Substitutions in an antibody Fv against a RelE/ParE family toxin

The target was a RelE/ParE family toxin, or possibly one domain of it, from a type II toxin-antitoxin system of an unclassified Candidatus Bathyarchaeota. The site was mostly helical, with some strand and loop residues.

Target sequence: MNRKYRIEFTPRFRRRFKALSRDVQVRILRKVKLLQDDPYLGKPLRGEWRGIYSLRIGNFRVLYQLKDDCVFLLTVAHRKRIYQRQS

Starting Fv: VH: QVQLVESGGGVVRPGRSLRLSCAASGFTFSDYEMNWVRQAPGKGLEWVAYINSDGSRKYYRDSVKGRFTISRDDSKNTLYLQMNSLRTEDTAVYYCARDVFNFNPSSGLFTYIDVWGLGTTVTVSS VL: DIVMTQSPLSLSVTPGEPASISCRSSQSIVDDLGTTYLDWYLQKPGHSPQLLIYLLSNRYSGVPDRFSGSGSGTEYTLKISRVEAEDVGVYYCMQSVDILRTFGQGTKLEIK

Modelled complex:
Amino acid sequence: MNRKYRIEFTPRFRRRFKALSRDVQVRILRKVKLLQDDPYLGKPLRGEWRGIYSLRIGNFRVLYQLKDDCVFLLTVAHRKRIYQRQS
Amino acid sequence: QVQLVESGGGVVRPGRSLRLSCAASGFTFSDYEMNWVRQAPGKGLEWVAYINSDGSRKYYRDSVKGRFTISRDDSKNTLYLQMNSLRTEDTAVYYCARDVFNFNPSSGLFTYIDVWGLGTTVTVSS
Amino acid sequence: DIVMTQSPLSLSVTPGEPASISCRSSQSIVDDLGTTYLDWYLQKPGHSPQLLIYLLSNRYSGVPDRFSGSGSGTEYTLKISRVEAEDVGVYYCMQSVDILRTFGQGTKLEIK
Repeated sequence: MNRKYRIEFTPRFRRRFKALSRDVQVRILRKVKLLQDDPYLGKPLRGEWRGIYSLRIGNFRVLYQLKDDCVFLLTVAHRKRIYQRQS
Repeated sequence: QVQLVESGGGVVRPGRSLRLSCAASGFTFSDYEMNWVRQAPGKGLEWVAYINSDGSRKYYRDSVKGRFTISRDDSKNTLYLQMNSLRTEDTAVYYCARDVFNFNPSSGLFTYIDVWGLGTTVTVSS
Repeated sequence: DIVMTQSPLSLSVTPGEPASISCRSSQSIVDDLGTTYLDWYLQKPGHSPQLLIYLLSNRYSGVPDRFSGSGSGTEYTLKISRVEAEDVGVYYCMQSVDILRTFGQGTKLEIK
């Protein structure tokens, strides 16, 4: 049974996504679309990030949470900045 | 109702500066990317500059790069074009133009210019 | 720069008859997700431009269904099924596949 998951964009994700270059935006959406079919494509995180997944798009990371049939895209940033304290 | 109203045009000599303003109303200005587009007398449309919604990315046509600066002040719902070192070939009606930007996983990106202002005339002559 | 070439540059049409305007791009204006970034604008005499068709074939809100857009490869067409007096003006195609937008040179439509 093939199950489709819904993708939800949080306000933080939307804001950070809009600041990216067009080329990066297209690459992210192509890979995020795959989460509709397989929400476990991202790497599960540990420690204080437990319950969150990290999807790799080149040097960028999309953090997301899976709840029921929904994938919540929490944020996106360059890999060097994705785990910085959120102020 | 969505509205864009440009101001700041005028007649100036080559080498001078002008600052164009575009007052936006009827929509959440900070959600939209913005453009300047110009039209020389009797000629077609020519894109000039673009600014994304948070102002972090700015792009210019080559012929104005280094001379023109696009900026925005979201607290005033206003888009600006600072035009330095004006040339006779910059003579045109300048339009402020709103860019719709959206995205989803199913249909991808979609972006297009949907609303144009009334235009303000810049004349550069010796 | 992506050059957009329109034809014809001028067009005279009897009211009630169809009209067709072509636009060709010098290179692909399709992104990796399959979206074609081709828009059509009408500038009526004495007015600023108004959006007719966005992203190849989508009619903008309030645009009559006699306007339609289509195309494939690098060739695109705006069709008006029955021209009315209010359709006079200059039609522009525009591409926005990247941030750098470019317009066609315009097609003036007149009533015979």

Binder residues carry HC (heavy chain) or LC (light chain), and unprefixed residues are the target's. Numbering is sequential along each chain, without an antibody scheme. All structures and binding outcomes here were computational predictions from a model, not measured results. Each mutant was built from and compared with the incumbent, the best design up to that point.

1. HC N104R/S106D changed two CDR-H3 residues that only grazed F9 and K33, respectively. By the model, the mutant was about as likely to bind as the starting design, which stayed the incumbent. HC R104 still just brushed F9, while HC D106 hydrogen-bonded to Q36, with no net benefit from the pair.

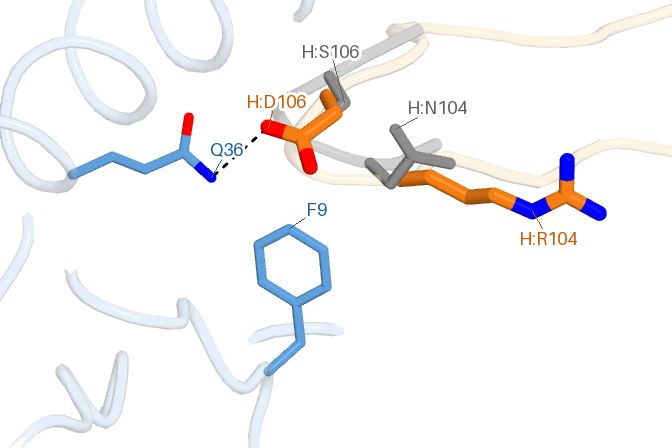
HC N104R/S106D beside F9 and Q36, with old side chains in gray, new ones in orange and target residues in blue. These views use one predicted model apiece and draw its polar contacts as dashes; a bond that most other predictions lack is treated as absent in the text.

2. HC L109K replaced a CDR-H3 leucine that lay against R22 and L29. The model rated this mutant far less likely to bind. It could not place the Fv reliably, perhaps because the lysine brought a positive charge next to both an arginine and a nonpolar side chain.

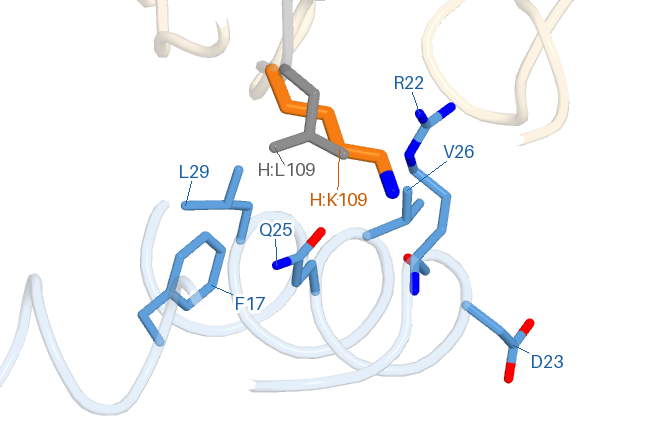
HC L109K laid onto the earlier design's pose, near F17, R22, Q25 and L29.

3. HC F103Y added a hydroxyl to the CDR-H3 ring nestled among F9, F13, R14, F17 and L29. Predicted binding became much less likely. No trustworthy complex emerged, and this largely hydrophobic pocket may have lacked room or a hydrogen-bond partner for the hydroxyl.

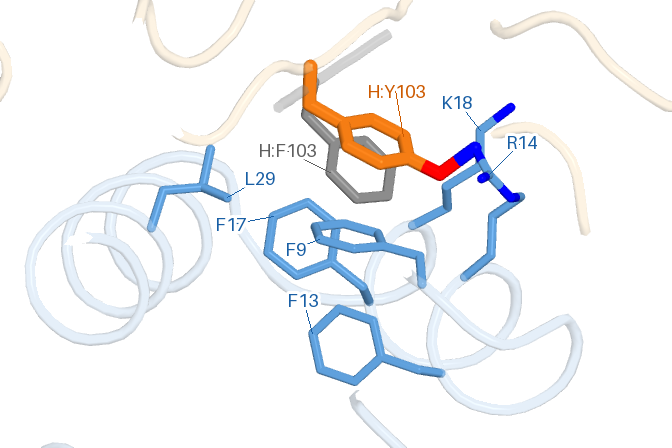
HC F103Y among F9, F13, R14, F17 and L29.

4. HC L109N put a small, neutral amide in place of the leucine contacting R22 and L29. This too was far less likely to bind, by the model. The binding geometry was uncertain, but with both lysine and asparagine faring badly, loss of hydrophobic packing seemed a better explanation than charge alone.

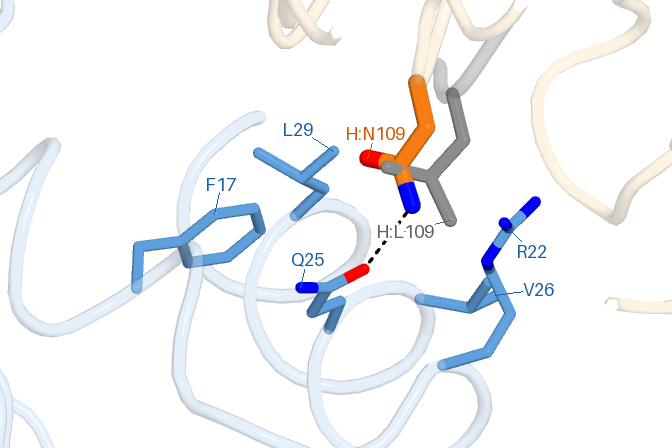
HC L109N with F17, R22, Q25, V26 and L29.

5. LC I99Q altered a CDR-L3 isoleucine that rested on R22. The model found the mutant more likely to bind, and it became the incumbent. The glutamine made no consistent target contact, but LC D31 in CDR-L1 now leaned on V26. The gain may have come from a small shift in fit, or from a polar residue better suiting the surroundings of an arginine.

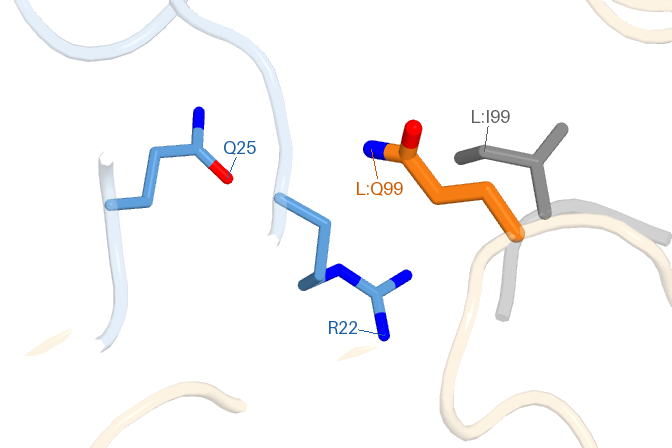
LC I99Q near R22 and Q25.

6. HC F101H exchanged the CDR-H3 phenylalanine touching F17, K18 and Q25 for a smaller, more polar ring. Binding was less likely in the model. The histidine made a backbone hydrogen bond with K18 and a hydrogen bond to Q25, and HC D31 also gained a backbone bond with K18, but HC L109 lost L29. The new polar bonds apparently did not repay the lost packing.

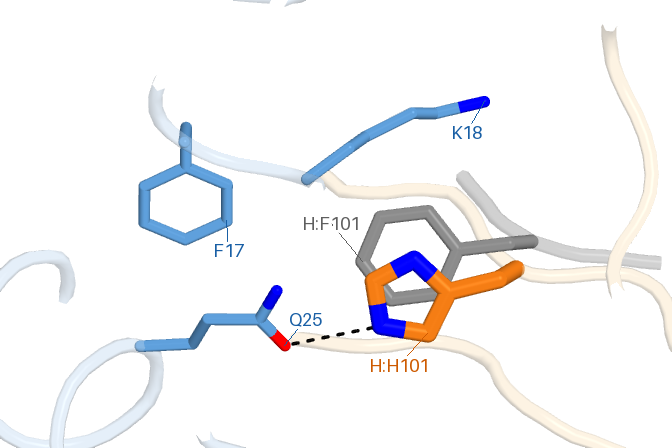
HC F101H beside F17, K18 and Q25.

7. LC S96N replaced a CDR-L3 serine that had a backbone hydrogen bond with R22. The mutant took over as incumbent, being more likely to bind by the model. The asparagine kept that bond, LC Q99 gained one to the backbone of R22, and HC L109 no longer packed against R22. This suggested that the loop had settled more favorably around the arginine.

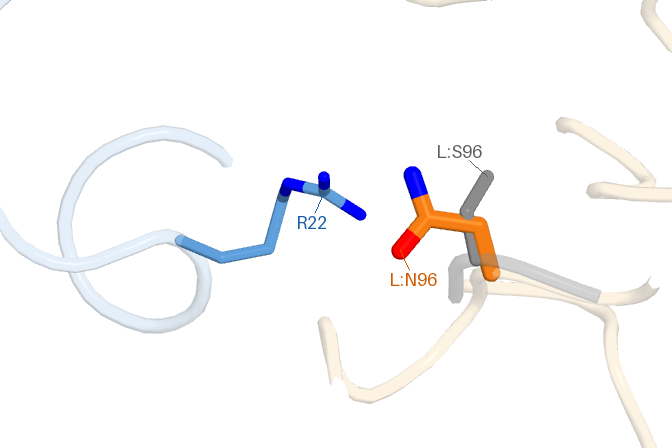
LC S96N next to R22.

8. LC V97I enlarged a CDR-L3 valine that by then only skimmed R22. The modelled likelihood of binding was essentially unchanged, so the valine stayed. The isoleucine made a backbone hydrogen bond with R22, and the like-charged LC R101 was no longer close to that arginine. Both changes looked helpful, so the contacts did not explain the tie.

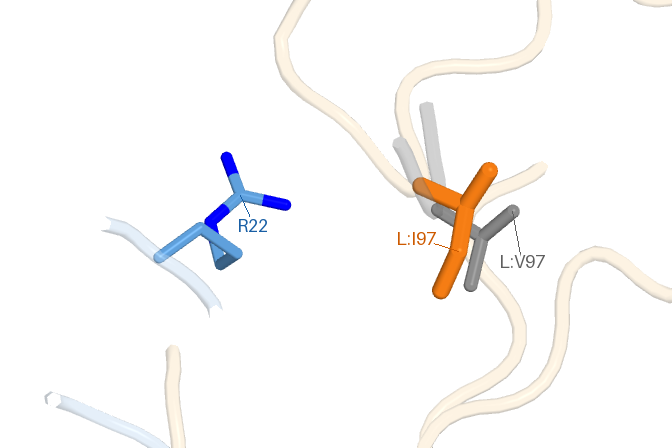
LC V97I next to R22.

9. HC F103R/LC Y37F changed the phenylalanine in the pocket around F9, F13 and F17, along with a CDR-L1 tyrosine in light contact with R22 and V26. The model judged the pair far less likely to bind. It gave no dependable pose. Burying a charge in the pocket was the probable cause, although neither substitution was tested alone.

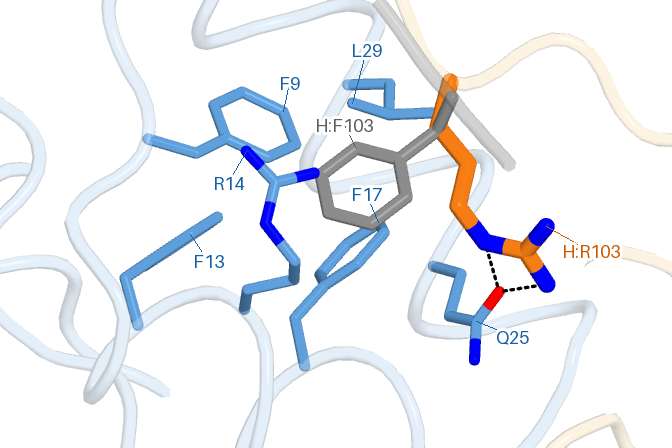
HC F103R among F9, F13, R14, F17 and L29.

10. HC P105I/LC D98N replaced a CDR-H3 proline lying on the strand residues I7 and F9, and a CDR-L3 aspartate with no lasting target contact. Binding became more likely, by the model, and both were carried into the new incumbent. HC I105 kept I7 and F9 and also reached V32 and K33 on a helix, while LC N98 stayed unengaged. The wider packing was a plausible reason, but it could not be separated from the removal of a negative charge.

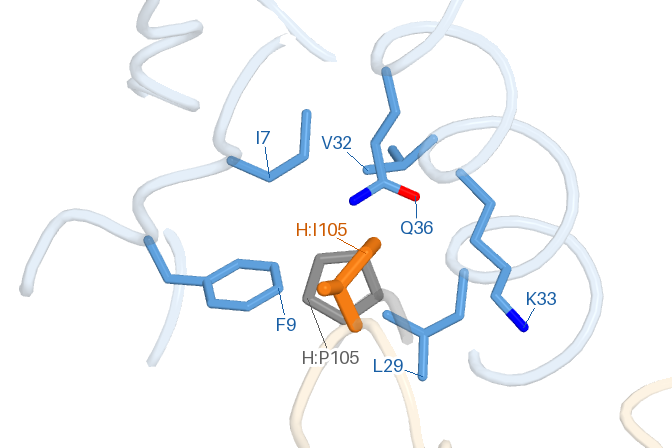
HC P105I with I7, F9, V32 and K33.

11. HC Y59N shortened a CDR-H2 residue that just reached S21. The model saw about the same chance of binding, and the incumbent stood. The asparagine had no stable contact. Elsewhere, HC E33 gained a salt bridge with R22 and HC L109 met V26, while LC Y37, LC N96 and LC V97 lost their interactions with R22. These gains and losses may have cancelled.

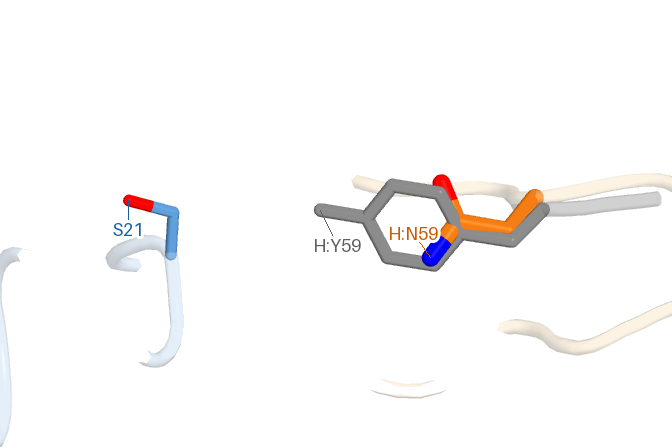
HC Y59N near S21.

12. HC F103Y/L109R altered both the pocket phenylalanine and the leucine, which now sat against F17, Q25 and L29. Modelled binding was far less likely. No reliable arrangement was found, in keeping with the earlier polar substitutions at each position.

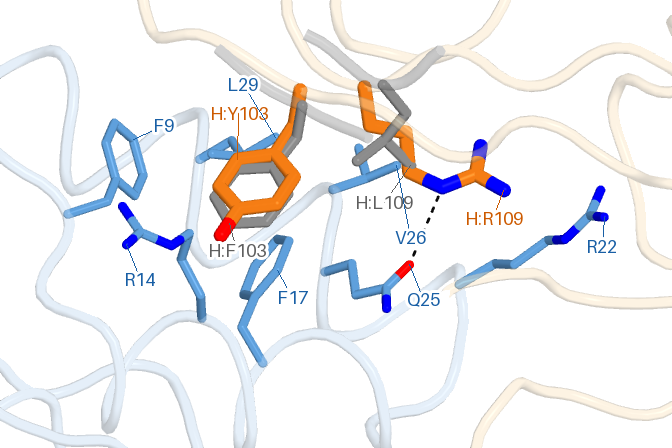
HC F103Y/L109R with F9, R14, F17, R22, Q25 and L29.

13. LC L33F placed a ring where a CDR-L1 leucine touched V26, L29 and R30. The mutant came out roughly as likely to bind in the model and was not kept. The phenylalanine contacted L29, R30 and K33, and LC D32 lost its salt bridge with R30. The extra bulk seemed only to trade one set of contacts for another.

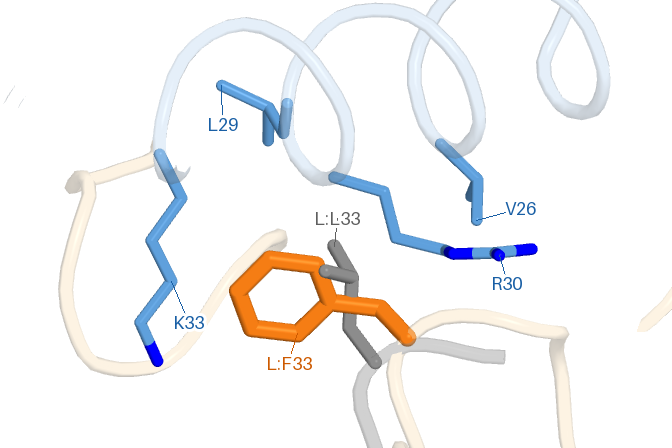
LC L33F beside V26, L29, R30 and K33.

14. LC D32E lengthened the CDR-L1 aspartate that packed against R30 and formed a salt bridge with it. This made no real difference to the predicted likelihood of binding, and the aspartate was retained. Glutamate preserved the bridge without the packing, suggesting that either acid could serve.

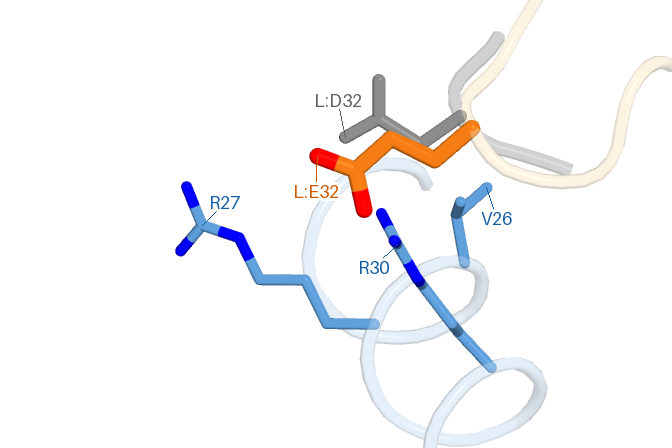
LC D32E near V26, R27 and R30.

15. HC F103K swapped the ring surrounded by F9, F13, R14, F17 and L29 for a flexible, charged side chain. By the model, the mutant was much less likely to bind. The complex could not be placed with confidence, presumably because lysine neither replaced the aromatic packing nor tolerated burial.

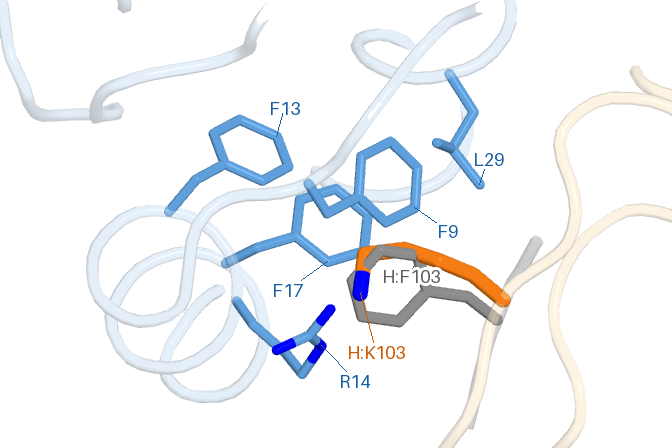
HC F103K among F9, F13, R14, F17 and L29.

16. LC D31N neutralized the CDR-L1 aspartate resting on V26. The model rated binding less likely. The asparagine held no steady contact, and although HC L109 picked up V26, HC R57 lost L20, HC F101 lost Q25 and HC I105 lost V32. The aspartate may have helped orient the whole Fv on this positively charged surface.

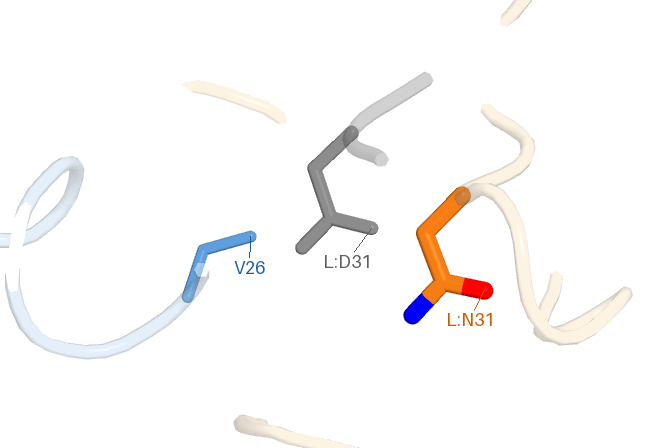
LC D31N next to V26.

17. HC F103Y/I105D changed the pocket phenylalanine and the isoleucine spanning I7, F9, V32 and K33. The result was far less likely to bind, according to the model. The tyrosine kept only F9 and L29, and the aspartate merely grazed R6, I7 and Q36. HC L109 also lost Q25, and LC V97 lost its bond with R22. New polar interactions, from HC D31 and HC E33 to K18 and from HC N102 to R14, apparently could not make up for the missing hydrophobic contact.

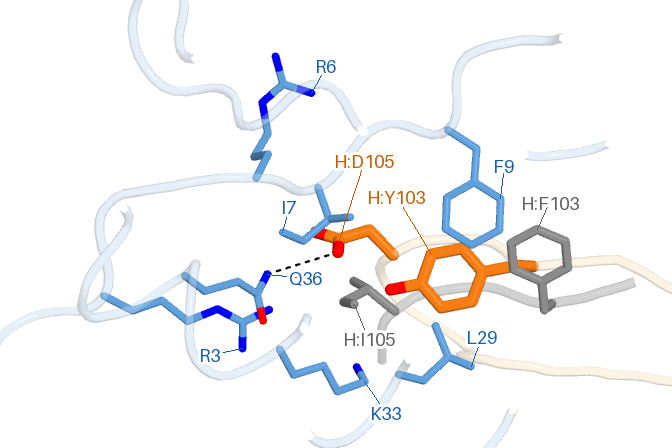
HC F103Y/I105D with R6, I7, F9, L29, K33 and Q36.

The best design overall was mutant 10, which carried HC P105I and LC S96N/D98N/I99Q. By the model, it was far more likely to bind than the starting Fv, and its interface was predicted with confidence.

Final Fv: VH: QVQLVESGGGVVRPGRSLRLSCAASGFTFSDYEMNWVRQAPGKGLEWVAYINSDGSRKYYRDSVKGRFTISRDDSKNTLYLQMNSLRTEDTAVYYCARDVFNFNISSGLFTYIDVWGLGTTVTVSS VL: DIVMTQSPLSLSVTPGEPASISCRSSQSIVDDLGTTYLDWYLQKPGHSPQLLIYLLSNRYSGVPDRFSGSGSGTEYTLKISRVEAEDVGVYYCMQNVNQLRTFGQGTKLEIK

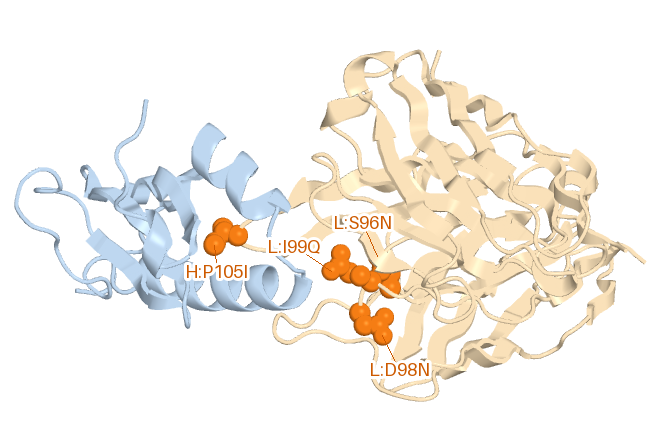
The whole final complex, with the target in pale blue, the binder in pale orange and side chains that differ from the start as orange spheres.

Against this target, the predictions favored a hydrophobic CDR-H3 at the center. That meant phenylalanine at HC 103 in the pocket formed by F9, F13, R14, F17 and L29, phenylalanine at HC 101 over F17, K18 and Q25, and leucine at HC 109 against F17, Q25 and L29. Isoleucine at HC 105, introduced together with LC D98N, extended the packing to V32 and K33.

Around that center they favored a more polar rim. Asparagine at LC 96 and glutamine at LC 99 hydrogen-bonded with R22, aspartate at LC 31 sat by V26, and either acid at LC 32 paired with R30. LC 33 accepted leucine or phenylalanine, and LC 97 valine or isoleucine. HC R57 held A19, L20 and S21 but was never varied.

The predictions argued against adding charge or polarity at HC 101, HC 103 or HC 109, down to a single hydroxyl at HC 103, and against asparagine at LC 31. Aspartate at HC 105 was also suspect, though tried only alongside HC F103Y. Extra hydrogen bonds and salt bridges did not rescue predicted binding when they came at the expense of the central packing.